# Antibody Fv variants against DsbD

Target, thiol:disulfide interchange protein DsbD: MTQQTLDVTGLKCPLPILRAKKALAALETGDELTVLATDAGAPDDFAAFCKQTGHALLASETLDGGVFKLVLKHK

Starting binder, with VH and VL each numbered sequentially: VH: QVQLVQSGAEVKKPGASVKVSCKAFGYTFTDDAMHWVRQAPGQGLEWVGWIIPDIGFTKYAQKFQGRVTMTRDTSISTAYMELSRLRSDDTAVYYCARLVFPDYITQKLVWGQGTMVTVSS VL: DIQMTQSPSSVSASVGDRVTIACRASQDISNYFNWYQQRPGKAPQLLIYAASNLDSGVPSRFSGSGSGTDFTLTINSLQPEDFATYYCQQNFSSPHTFGGGTKLEIK

All structures and outcomes here are computed predictions, not measurements.

1. VH Phe57 rests against target Ile17, Ala48 and Gln52, while VH Ile105 has no stable contact. Will VH F57L/I105Y let the binder engage the target more strongly? Result: Yes, predicted binding is stronger, and this candidate becomes the current lead. Leu57 trades target Ile17 for Phe49, Tyr105 reaches target Leu11, and VH Tyr104 gains a hydrogen bond to the target's Asp7 backbone. Better nonpolar packing may explain the gain, but neither substitution can be credited alone.

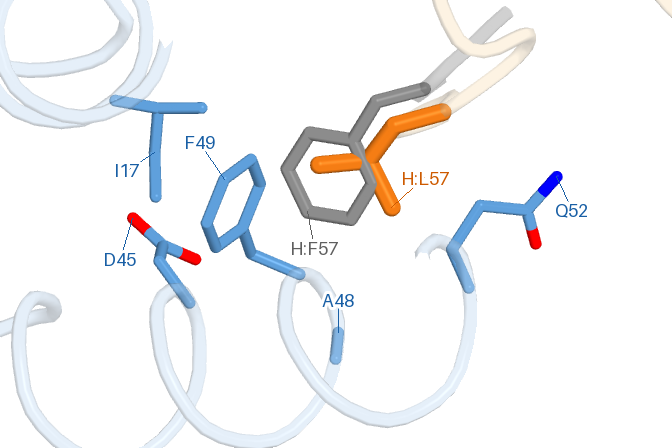
VH F57L, with the old side chain gray, the new one orange, and target Ile17, Asp45, Ala48, Phe49 and Gln52 blue. Each close-up shows one of several predicted models, with close polar atoms joined by dashes; only those that persist from model to model count as bonds in the text.

2. VL Phe33 makes no lasting contact with the target. Does VL F33L hurt binding? Result: No, it is predicted to be essentially neutral, and the lead stays. Leu33 also lacks a stable contact, and the VH contacts gained and lost elsewhere may cancel out.

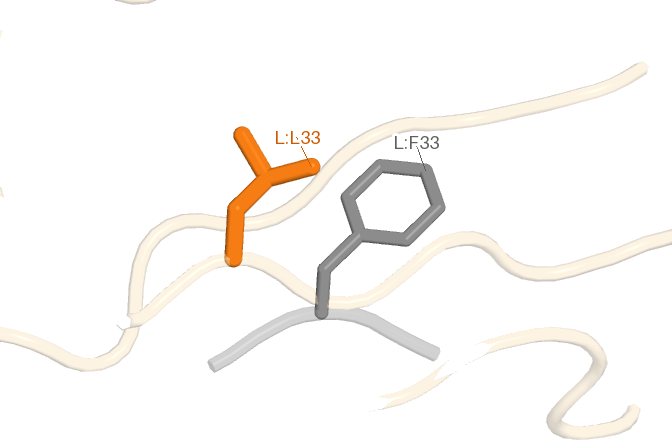
VL F33L, with no target residue near enough to draw.

3. VH Leu57 lies against target Ala48, Phe49 and Gln52. VL Tyr32 touches target Lys12 and hydrogen-bonds to the Gly10 backbone. Does VH L57N/VL Y32R strengthen or weaken the complex? Result: It greatly weakens the modelled complex and is dropped. No reliable binding pose emerges. Losing nonpolar surface at VH 57 and placing a positive charge near target Lys12 are both plausible causes.

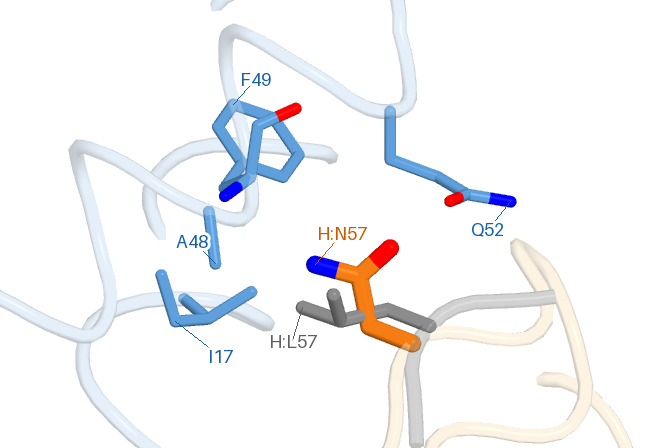
VH L57N with target Ile17, Ala48, Phe49 and Gln52.

4. VH Ile55 contacts target Lys21, Phe49 and Thr53, and its backbone hydrogen-bonds to Gln52. Will VH I55E make the binder hold more strongly? Result: No, less strongly in the prediction, so Ile55 stays. Glu55 keeps those contacts and adds a salt bridge to target Lys21, while the VH Tyr104 backbone bonds to target Arg19. The cost of partly burying a charge beside Phe49 probably outweighs these additions.

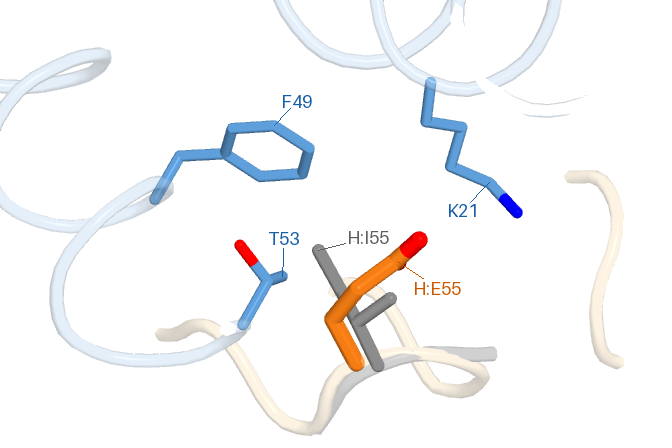
VH I55E with target Lys21, Phe49 and Thr53.

5. VH Asp54 forms a salt bridge with target Lys21. Does VH D54K harm binding? Result: Yes, predicted binding suffers severely, and the lead is kept. The complex cannot be modelled with confidence. The reversed charge likely turns attraction to Lys21 into repulsion.

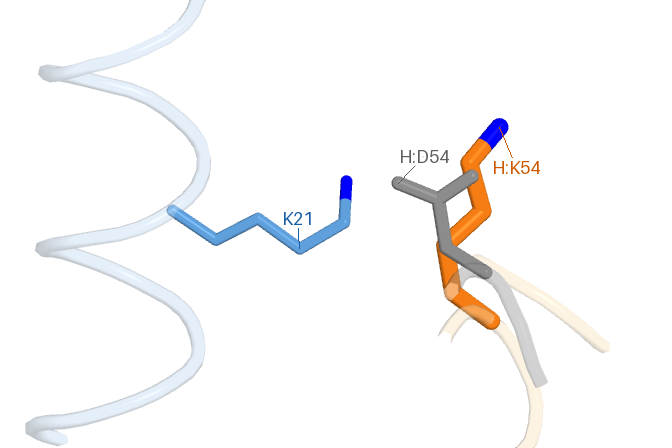
VH D54K with target Lys21.

6. VH Asp54 pairs with target Lys21, while VH Gln107 touches target Leu15 and hydrogen-bonds to the Lys12 backbone. Does VH D54L/Q107V strengthen or weaken the complex? Result: It is predicted to weaken it sharply and is set aside. There is no dependable pose to inspect. Neither new side chain can make the old polar interactions, so either could be responsible.

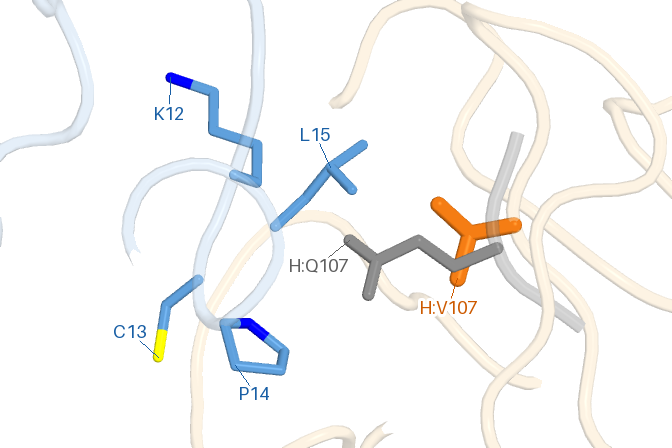
VH Q107V laid onto the earlier design's pose, with target Lys12, Cys13, Pro14 and Leu15.

7. VH Phe101 sits against target Leu15 and Leu18. Will VH F101Q let the binder engage more strongly? Result: Yes, far more strongly by prediction, making this the current lead. Gln101 keeps Leu15, gives up Leu18 and hydrogen-bonds to target Arg19. A polar partner for the arginine seems to suit this helix better than an aromatic ring does.

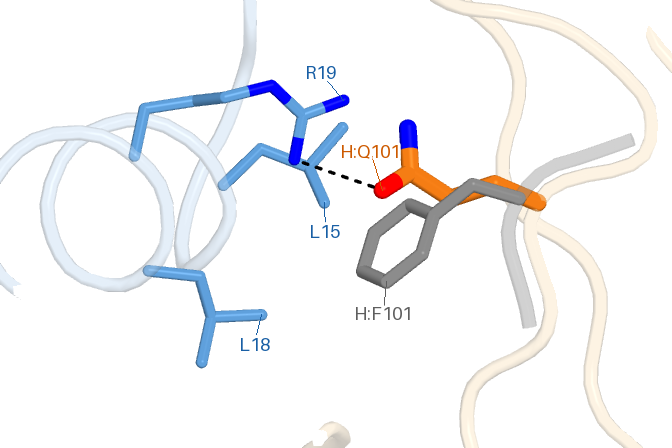
VH F101Q with target Leu15, Leu18 and Arg19.

8. VH Leu57 meets target Ala48, Phe49 and Gln52, and VH Leu99 covers target Pro14 and Leu15. Does VH L57V/L99D hurt binding? Result: Yes, computed binding suffers, and both leucines stay. Val57 loses Ala48, and Asp99 only grazes Pro14. VH Ile52 and Ile55 also shed contacts, although the VH Thr58 backbone gains a bond to target Gln52. A shorter side chain and a charge on a nonpolar patch may each contribute.

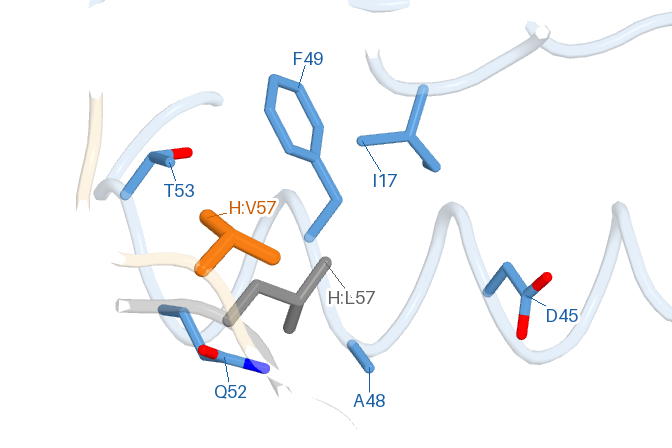
VH L57V with target Ile17, Asp45, Ala48, Phe49, Gln52 and Thr53.

9. VH Thr106 has no persistent target contact. Does VH T106S strengthen or weaken the complex? Result: It strengthens the predicted complex and joins the current lead. Ser106 has no persistent contact either, so the contacts do not explain the gain.

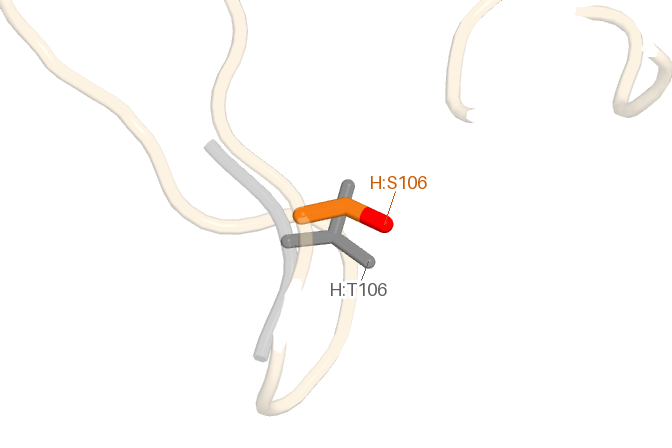
VH T106S, with no target residue close enough to show.

10. VH Leu57 touches target Ala48, Phe49 and Gln52. Will VH L57H give a stronger hold on the target? Result: No, the expected hold is weaker, and Leu57 remains. His57 adds contact with target Ile17 and a hydrogen bond to Gln52, while other contacts rearrange, including loss of the VH Ile55 backbone bond to Gln52. A polar ring may fit this largely nonpolar patch less well, despite touching more of it.

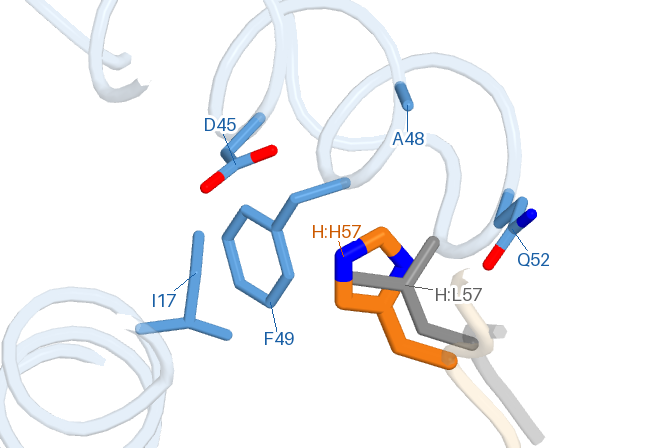
VH L57H with target Ile17, Asp45, Ala48, Phe49 and Gln52.

11. VH Trp50 lies over target Cys13 and Pro14. Does VH W50M impair binding? Result: No, predicted binding is about the same, and the lead is unchanged. Met50 retains only Pro14, suggesting that the Cys13 contact is dispensable here.

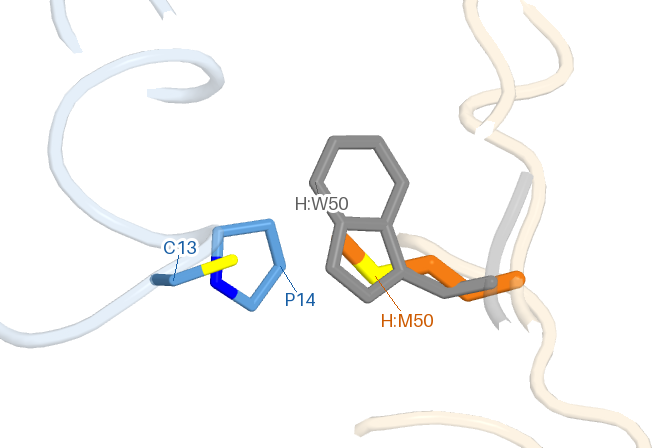
VH W50M with target Cys13 and Pro14.

12. VH Leu57 contacts target Ala48, Phe49 and Gln52. VH Gln107 touches target Leu15 and hydrogen-bonds to the Lys12 and Cys13 backbones. Does VH L57F/Q107K strengthen or weaken the complex? Result: It weakens the modelled complex and is not kept. Phe57 adds target Ile17 and Asp45, Lys107 loses the Lys12 bond, and packing on target Cys13 passes from VH Trp50 to VL His96. The lost bond or the bulkier ring could be at fault.

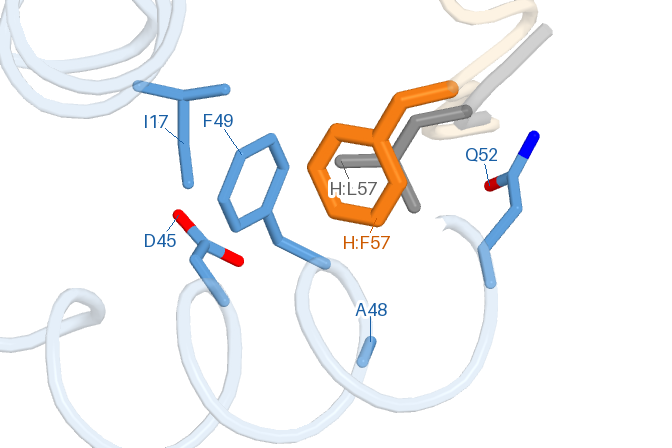
VH L57F with target Ile17, Asp45, Ala48, Phe49 and Gln52.

13. VH Ile55 nestles against target Lys21, Phe49 and Thr53, with a backbone bond to Gln52, and VH Tyr104 touches target Leu11. Will VH I55M/Y104F let the binder engage more strongly? Result: No, predicted binding is far weaker, and the lead stands. Both residues keep their contacts, and Phe104 adds target Arg19. The contacts do not account for the drop or show which substitution causes it.

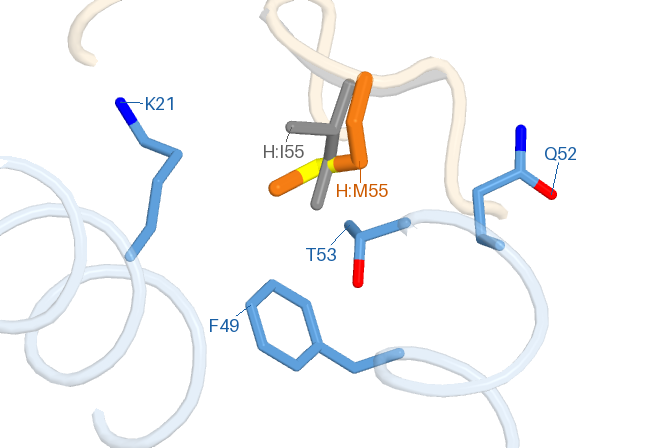
VH I55M with target Lys21, Phe49, Gln52 and Thr53.

14. VL His96 hydrogen-bonds to the backbone of target Cys13. Does VL H96Y hurt binding? Result: No, it is essentially neutral in the prediction, and His96 stays. Tyr96 bonds to the same backbone, which probably explains the tolerance.

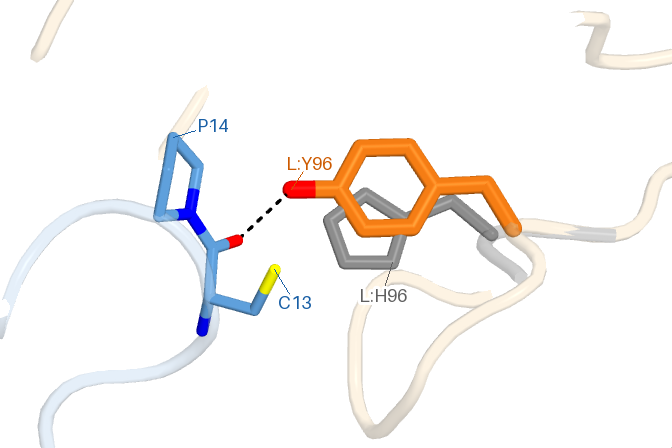
VL H96Y with target Cys13 and Pro14.

15. VH Tyr104 and Tyr105 both lean on target Leu11, and Tyr105 also meets Gly10. Does VH Y104G/Y105H strengthen or weaken the complex? Result: It weakens the computed complex, so both tyrosines remain. The Gly104 backbone bonds to target Arg19, but His105 merely brushes target Leu11 and Leu15. Reduced packing around Leu11 is the likely cost.

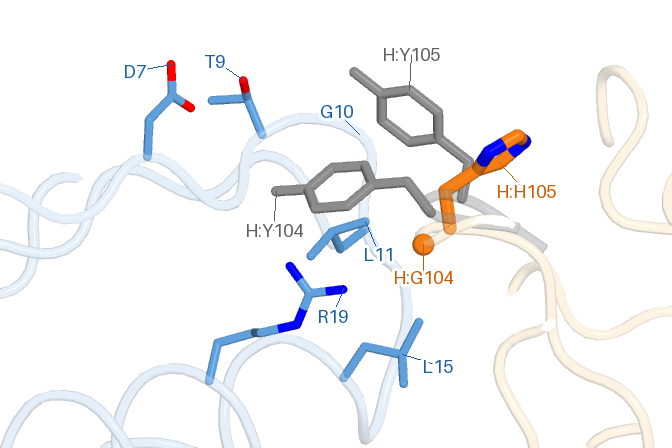
VH Y104G/Y105H with target Asp7, Thr9, Gly10, Leu11, Leu15 and Arg19.

16. VH Tyr105 covers target Gly10 and Leu11, while VL Ser93 has no stable contact. Does VH Y105P/VL S93K harm binding? Result: Yes, predicted binding suffers greatly, and the candidate is dropped. Neither new residue holds a target contact, and VH Gln107 loses its bond to the target's Cys13 backbone. Proline may distort the loop as well as remove packing, though the lysine could contribute.

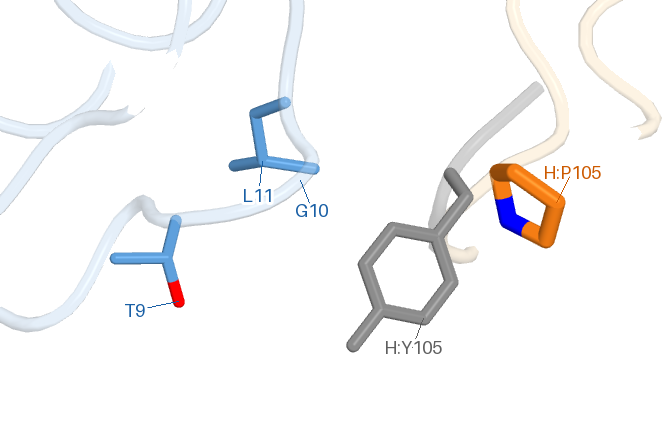
VH Y105P with target Thr9, Gly10 and Leu11.

The best design overall is candidate 9, carrying VH F57L/F101Q/I105Y/T106S. It is predicted to bind far better than the start, and its interface is modelled with confidence.

Final sequence: VH: QVQLVQSGAEVKKPGASVKVSCKAFGYTFTDDAMHWVRQAPGQGLEWVGWIIPDIGLTKYAQKFQGRVTMTRDTSISTAYMELSRLRSDDTAVYYCARLVQPDYYSQKLVWGQGTMVTVSS VL: DIQMTQSPSSVSASVGDRVTIACRASQDISNYFNWYQQRPGKAPQLLIYAASNLDSGVPSRFSGSGSGTDFTLTINSLQPEDFATYYCQQNFSSPHTFGGGTKLEIK

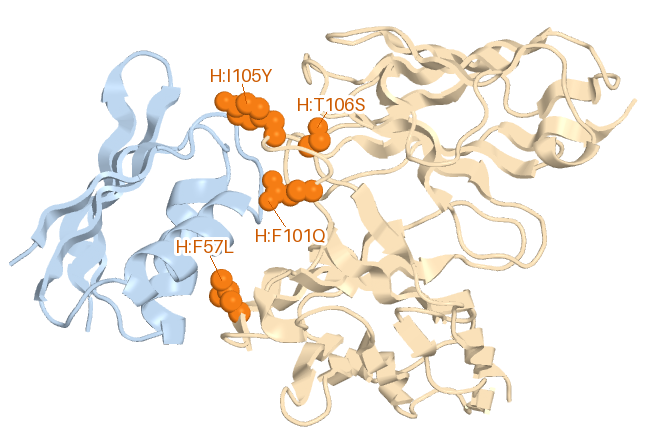
The whole final complex, with the target pale blue, the binder pale orange and side chains that differ from the start as orange spheres.

What does this target want from a binder? Along its helices, the predictions favor acidic VH Asp54 opposite target Lys21, aliphatic VH Ile55 and Leu57 around target Phe49, and polar VH Gln101 beside target Arg19, the largest gain from a single substitution. VH Ile52 packing and the salt bridge from VH Lys59 to target Asp45 complete this side, though neither position is varied.

Along target Gly10 to Leu15, the favored design places aromatic VH Tyr104 and Tyr105 on Leu11, nonpolar VH Trp50 and Leu99 on Pro14, and the VH Gln107 amide against the Lys12 and Cys13 backbones. VL Tyr32 and Phe92 contact target Lys12, and VL His96 bonds to the Cys13 backbone. Much of this evidence comes from paired substitutions, so individual preferences are less certain. Methionine at VH 50 and tyrosine at VL 96 are tolerated, and serine is preferred to threonine at VH 106.

The predictions argue against a positive charge at VH 54, a negative charge at VH 55, histidine at VH 57 and, more tentatively, stripping away the packing on target Leu11 or Pro14. Extra contacts alone do not ensure stronger predicted binding.